Mutating a minibinder against a Nitrospirillum nucleotidyltransferase domain

The binder covered a largely hydrophobic surface where the target's N-terminal helix lay beside a beta strand and the loop following it. The target was a polymerase beta nucleotidyltransferase domain-containing protein from Nitrospirillum, and the binder was a helical protein of 63 residues. Every structure and binding outcome here was a prediction, with no measured affinities behind it.

Target sequence: MNRVEHDNTRLASVTQAIWALVDKLAPRRIYMTASSSDEPGSFDWDFFIVLDNDASRRLWDGTFAENVLSGLGIRSQVTVAGVDDFRSALQVPHSLAAQVVEEGHLVFASRQHQHQEPPAHRLSA

Starting binder: SMTKIDVFFKVLEAMVEAGLQPKETKSPDDIFEELMELFKKGKSPEEILEIALKKIKEFAKNR

A model of the two together, with the target as the first chain:
């Protein structure tokens, strides 16, 4: 498969992956990390998924999400964090969460949870 | 140096920042189909990104 065909295959799978994860996990946020590795054993995409703290416990080790994507023919590595742990990890330099926010791509955010935080600018209005 | 993949992710990020969910099928997903047609026509990644970002801003203003 040449580079153009490989890139087209990867792009077609990204939208499918995002929709499936949203439908099956009800996440607060999904980040993706760009991977360019062609090495044996490499994944098509790396996902970092932020869940509500009360999400079903079977979702927490990433295996459920990886199996959902495998059912679509997508090779992935999935990391899961609760929202409170994610926020705490963002304060730690070089943590996975900090790297994902800095170098990754936010590809989904729940609209419900985006307006639940009272922003400081609303208090000044 | 901007690739097709770079454009795709920048568009996804812009949609999220505008409060648009990829799950909504009628307007945001049409953007990705349009992007692929523009790539087929040979437009540069930079031109395609500019077009997509303008559409996202207009869609977000009309909500």
């Amino acid at each position: 498969m040449n580079r153009v065909e490989h890139d087209n295959t990867r792009l077609a799978s990204v939208t499918q992956a995002i929709w499936a994860l949203v439908d099956k996990l009800a996440p607060r946020r999904i980040y993706m990390t760009a991977s360019s590795s062609d090495e044996p054993g490499s994944f098509d995409w790396d996902f970092f998924i932020v869940l509500d703290n009360d999400a079903s416990r079977r979702l927490w080790d990433g295996t459920f999400a990886e199996n959902v994507l495998s059912g679509l023919g997508i090779r992935s590595q999935v990391t899961v964090a609760g929202v409170d742990d994610f926020r705490s990890a963002l304060q730690v330099p070089h943590s996975l969460a900090a790297q994902v926010v800095e170098e990754g791509h936010l590809v989904f955010a729940s609209r419900q949870h985006q307006h639940q935080e009272p922003p400081a600018h609303r208090l000044s209005a | 140096s901007m690739t097709k993949i770079d454009v795709f992710f920048k568009v996804l990020e812009a949609m999220v920042e505008a409060g648009l969910q990829p799950k909504e099928t009628k307007s945001p997903d049409d953007i990705f189909e349009e992007l692929m047609e523009l790539f087929k026509k040979g437009k540069s990644p930079e031109e395609i990104l500019e077009i997509a970002l303008k559409k996202i801003k207009e869609f977000a203003k009309n909500r």

Each variant was built on the best design so far, the working design, and compared with it.

The first variant combined I5L and F9N, both in the binder's first helix. Ile5 had only grazed the target's Arg10 and Leu11, while Phe9 had rested against its Met32, Trp45, His105 and Val107. This binder was predicted to engage the target far less tightly than the working design. It had no reliable pose and was dropped. A small polar amide probably could not replace a ring in such greasy surroundings, though I5L may have contributed.

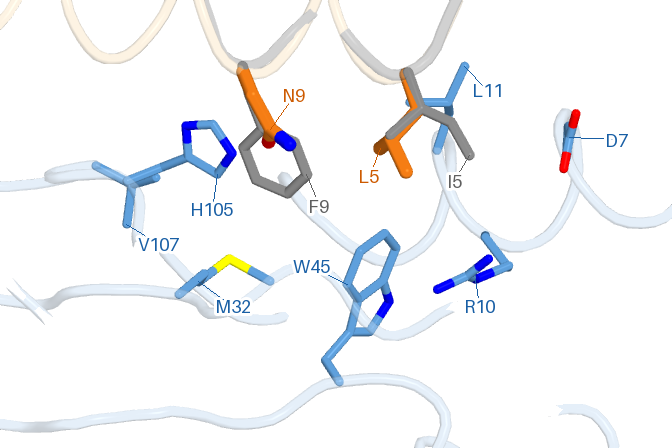
F9N and I5L overlaid on the earlier pose near the target's Leu11, Met32, Trp45 and His105, with old side chains gray, new ones orange and target residues blue. Dashes in these pictures mark polar contacts in a single prediction; only those that persist from model to model count as bonds in the text.

Next came I5S with E13G. Beyond Ile5's light contact, this involved Glu13 in the same helix, which had lain against the target's His105 and hydrogen bonded to it. Predicted binding went down, and the pair was discarded. The model could not place the binder with confidence. Glycine cannot make that side-chain bond and tends to loosen helices, a plausible cause that could not be separated from the serine's effect.

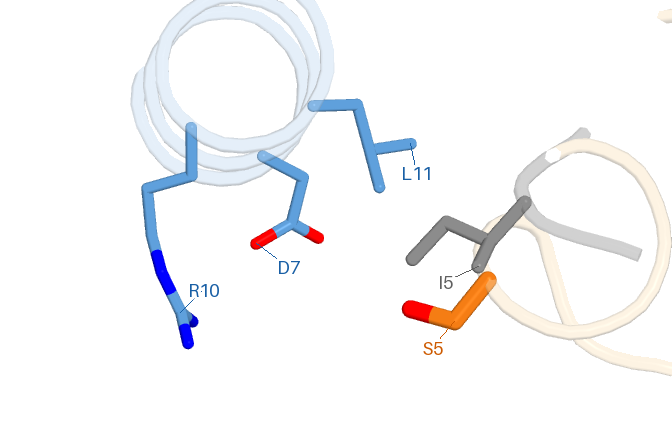
I5S beside the target's Asp7, Arg10 and Leu11.

P22A replaced a proline in the binder's second helix that had sat against the target's Trp19. The mutation gave a lower computed affinity and was not kept. Ala22 found no lasting contact and the pose shifted: the binder's Phe32 reached the target's Leu11, but Glu13 lost its packing on His105 and Gln21 its packing on Arg111. The proline ring, a good partner for an aromatic face, seemed to help seat the binder.

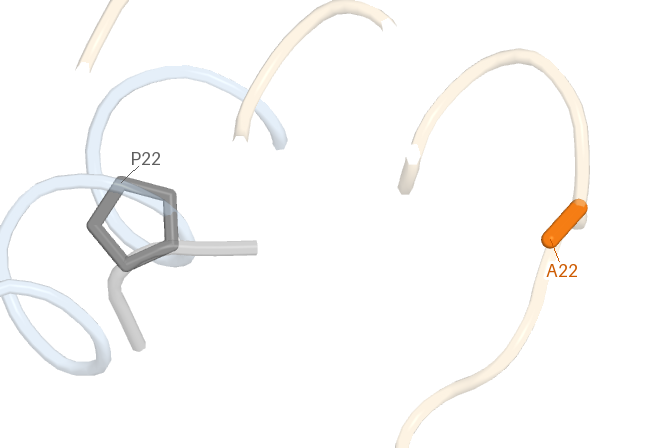
P22A with the old binder overlaid on the new pose, and no target residue near enough to draw.

E13D shortened the binder's partner for His105, and D29K reversed the charge of a loop residue that had brushed the target's Trp19. The prediction was that binding was down, so neither stayed. Asp13 merely skimmed the target's Leu106 and Ala120, and Lys29 its Thr15 and Trp19. New contacts from the binder's Val16 backbone to Gln114 and from Pro28 to Trp19 evidently did not compensate. Aspartate was probably too short to hold His105, although the lysine could have shared the blame.

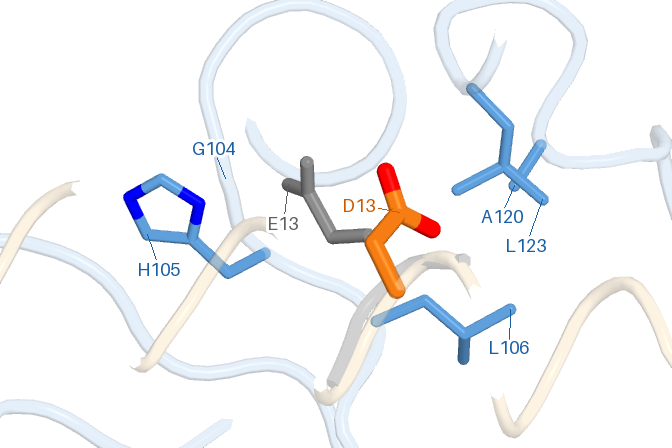
E13D near the target's His105, Leu106 and Ala120.

G19Y changed the loop after the binder's first helix, where the Gly19 backbone had hydrogen bonded to the target's Arg111. The binder bearing it was expected to engage the target much less tightly, and was set aside. No trustworthy pose emerged. Glycine allows backbone angles that other residues resist, so tyrosine may have distorted the turn or simply lacked room.

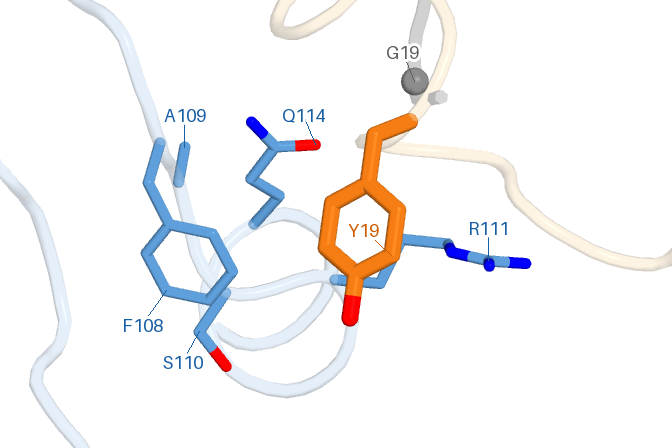
G19Y overlaid on the earlier pose by the target's Phe108, Arg111 and Gln114.

L12I and D29L were tried together. Leu12, in the first helix, had packed against the target's Val107, and Asp29 had been at the fringe of Trp19. Modelled binding stayed about where it was, and the working design was unchanged. Ile12 still met Val107, Leu29 made no steady contact, and the binder's Phe32 picked up the target's Leu11 and Ala12. Either aliphatic isomer apparently suited position 12.

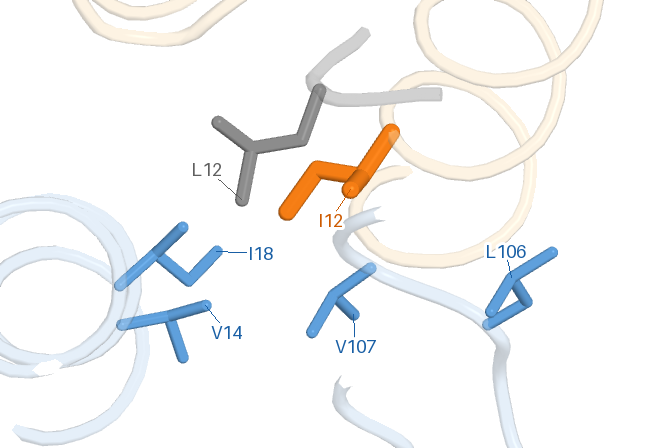
L12I among the target's Val14, Ile18, Leu106 and Val107.

Another variant paired K4M with Q21V. Lys4, early in the first helix, had hydrogen bonded to the target's Asn8 and leaned on Leu11, while the loop residue Gln21 had lain along Arg111. Predicted affinity was compromised, and the variant was dropped. Val21 still met Arg111, but Met4 hardly reached Leu11 and the binder's Met36 lost that residue, even as Pro28 and Phe32 gained contacts on the target's helix. Losing the polar tip at position 4 was one possible cause.

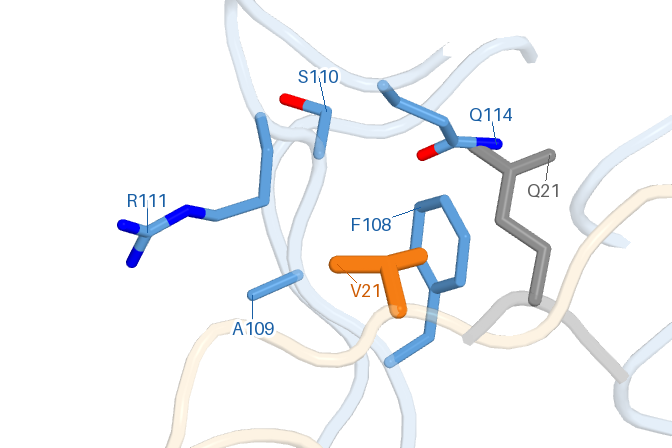
Q21V next to the target's Phe108, Ala109 and Arg111.

F8Y and F9E altered adjacent rings on the first helix. Phe8 had covered the target's Leu11 and Val14, and Phe9 the patch around Met32 and Trp45. The computed result was that binding was sharply down. The variant, which had no dependable pose, was abandoned. Burying a carboxylate in that patch would be costly, and the added hydroxyl at position 8 may have made matters worse.

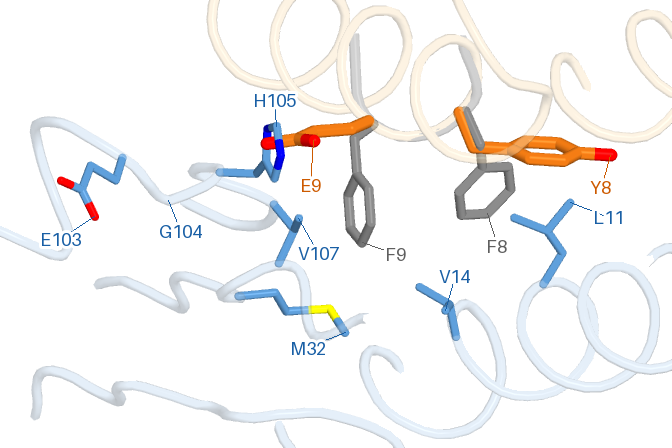
F9E and F8Y overlaid on the earlier pose near the target's Leu11, Val14, Met32 and His105.

T25Y changed a second-helix residue that had made no steady contact with the target. This binder was predicted to engage the target more tightly, and it became the working design. Tyr25 made no steady contact either, so its contacts did not explain the gain. An indirect effect on the binder's shape or seating was conceivable.

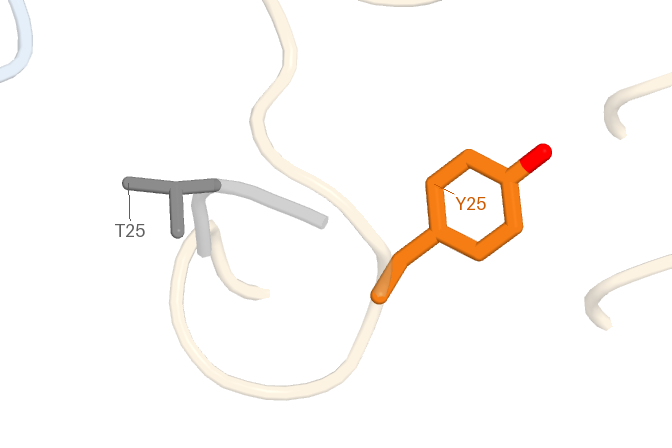
T25Y with the old binder overlaid on the new pose, and no target residue within drawing range.

On that background came F9W and V16I. Phe9 still occupied its patch, and Val16, further along the helix, had packed on the target's Leu106, Val107 and Phe108. Expected binding fell, and both mutations were left behind. Each new residue kept the old partners, and Trp9 added a hydrogen bond to His105, but the binder's Glu13 lost its hold on that histidine entirely. The larger indole may have displaced the glutamate, though V16I was not tested separately.

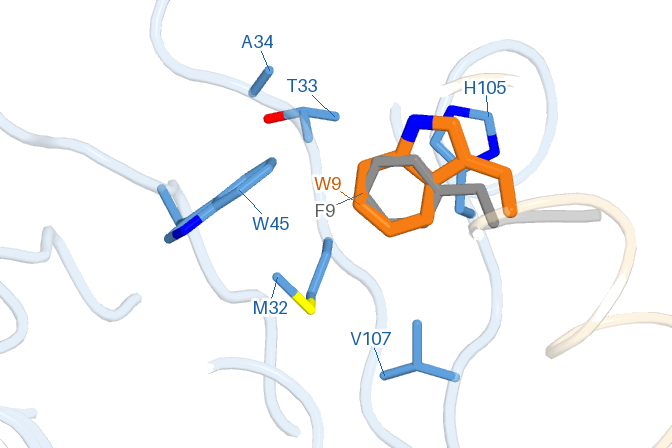
F9W against the target's Met32, Trp45, His105 and Val107.

Q21D and D29I followed. In the working design, Gln21 had packed on the target's Arg111 and hydrogen bonded to the Ala109 backbone, and Asp29 had grazed Thr15 and Trp19. Computed affinity was roughly conserved, so the working design stood. Asp21 kept Arg111 without the backbone bond, and Ile29 settled onto Thr15 and Trp19. The binder's Ile5 and Phe8 gained packing while Leu12, Val16 and Pro22 lost some, which suggested an even trade.

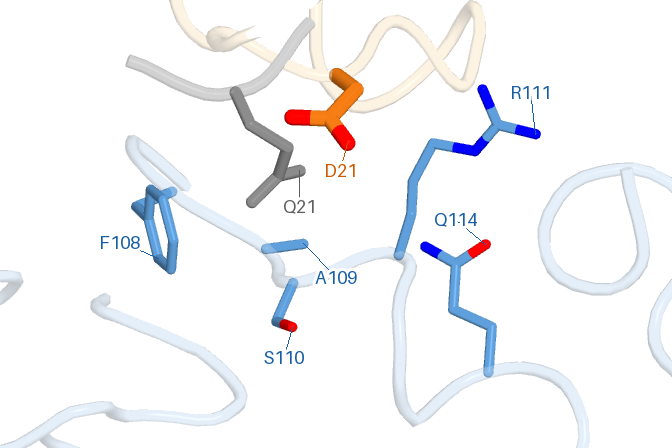
Q21D beside the target's Ala109, Ser110 and Arg111.

K4I with F9Q replaced the lysine that had bonded to the target's Asn8 and the ring that had met Met32 and Trp45. Predicted binding was far down, and the pair was rejected. No credible pose was found. Isoleucine could not supply the hydrogen bond, and glutamine again put a polar group on a hydrophobic patch.

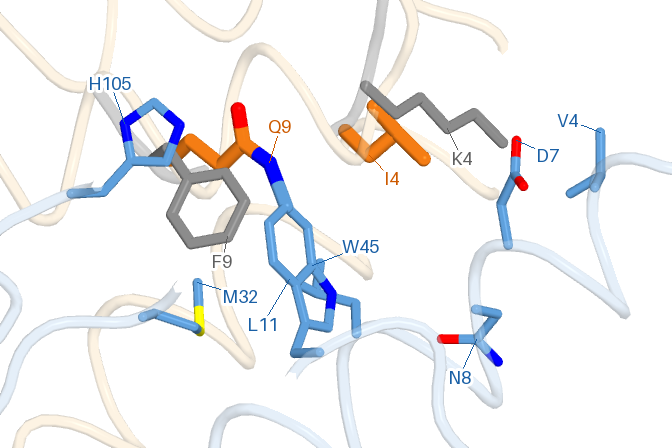
F9Q and K4I near the target's Asn8, Leu11, Met32 and Trp45.

F9K changed only the ring that had packed on the target's Met32, Trp45, His105 and Val107. The resulting binder was modelled as engaging the target far less tightly and was not retained. Its placement was uncertain too. Here a single mutation at position 9 was enough for a large loss, presumably because a flexible, charged chain could neither match the ring's flat surface nor tolerate burial.

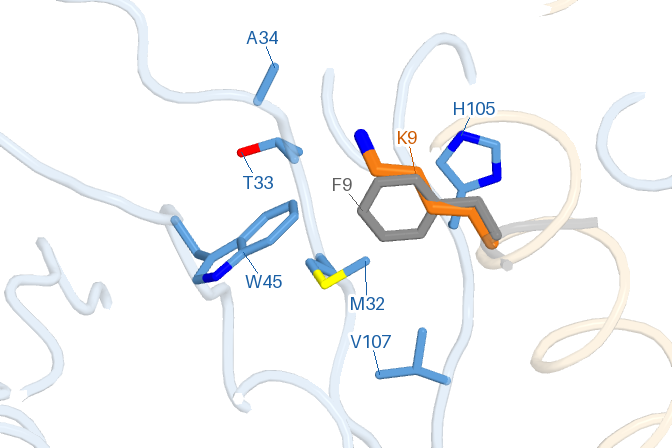
F9K by the target's Met32, Trp45, His105 and Val107.

K4W was then combined with F9N, changing the binder's contact with Asn8 and Leu11 along with the same ring. Predicted binding dropped steeply, and the working design remained. Without a convincing pose, little could be learned about Trp4. The loss matched every other polar replacement of Phe9, so the asparagine was the likelier cause.

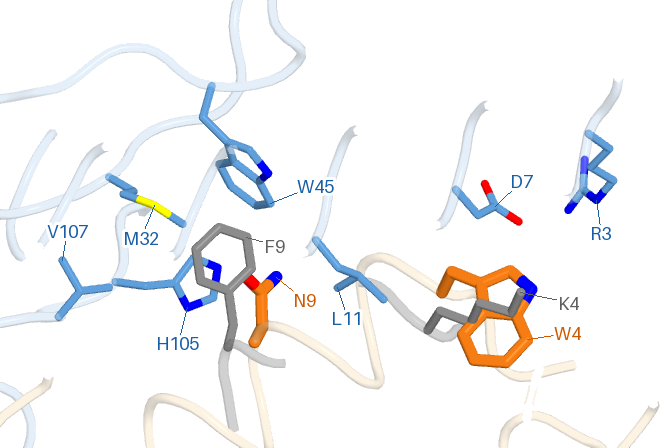
F9N and K4W near the target's Asp7, Leu11, Met32 and Trp45.

K4R came with M36F. Lys4 had bonded to the target's Asn8 and touched Leu11, and Met36, in the binder's third helix, had by now been resting on Asn8. Computed affinity was greatly improved, and this became the working design. Arg4 formed a salt bridge with the target's Asp7 and packed on Val4. Phe36 spread over Asn8, Leu11 and Ala12, with a backbone hydrogen bond to Asn8, and the binder's Phe8 gained Thr15. The ring seemed to take over the lysine's old partners while arginine reached a new one, but neither mutation could be credited alone.

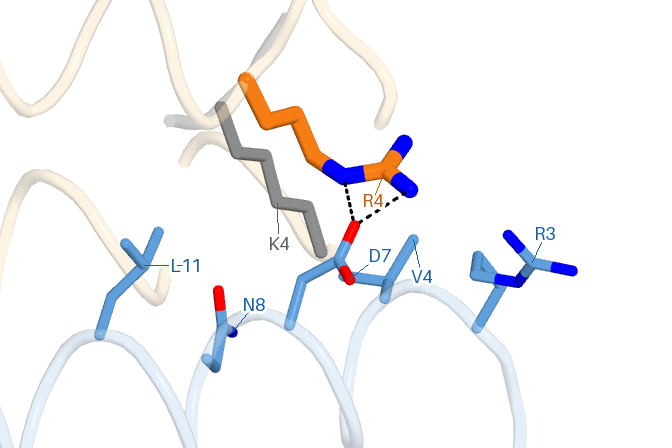
K4R near the target's Val4, Asp7, Asn8 and Leu11.

F8Y and P22K were made on this new design. Phe8 had packed on the target's Leu11, Val14 and Thr15, and Pro22 on Trp19 and Phe108. The prediction put binding well down, and neither was adopted. Tyr8 kept Leu11 and Val14 and hydrogen bonded to Thr15, while Lys22 kept only Trp19. The binder's Gln21 moved from Arg111 to Phe108, Leu12 lost Ile18, and Phe32 lost Thr15. Both proline removal and a hydroxyl in a greasy contact could have unsettled the packing.

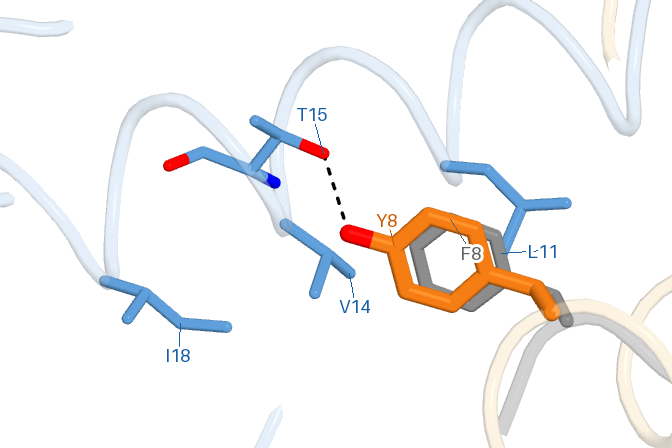
F8Y among the target's Leu11, Val14, Thr15 and Ile18.

The best design overall carried K4R, T25Y and M36F. It had a confidently modelled interface and was predicted to bind far better than the start.

Final binder: SMTRIDVFFKVLEAMVEAGLQPKEYKSPDDIFEELFELFKKGKSPEEILEIALKKIKEFAKNR

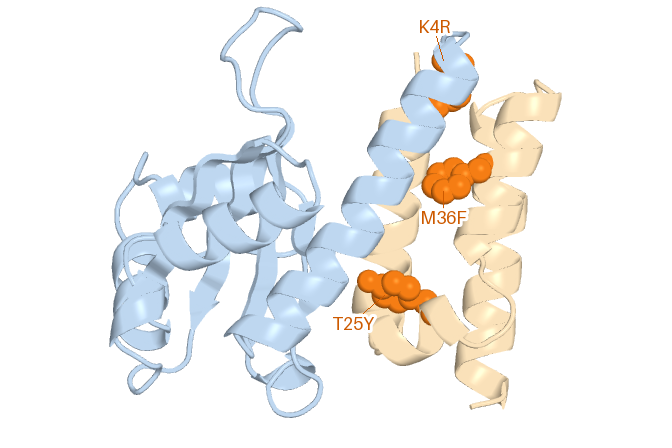
The final complex, with the target pale blue, the binder pale orange and side chains that differ from the start as orange spheres.

Taken together, the predictions favored a hydrophobic face on the binder's first helix: Phe9 on the target's Met32, Trp45, His105 and Val107, Phe8 on Leu11 and Val14, leucine or isoleucine at 12 on Val107, and Val16 along the strand. Around that core they favored Glu13 reaching His105, Gly19 in the turn by Arg111, and Pro22 against Trp19. They also favored Arg4 by Asp7 together with Phe36 on the target's helix, and Tyr25 for reasons that remained unclear. Positions 21 and 29 looked more forgiving.

The clearest things to avoid, by these predictions, were polar or charged residues at 9, bulk at 19 and loss of the proline at 22. Shorter residues at 13, tyrosine at 8 and tryptophan at 9 were also disfavored, though each was seen only alongside another mutation.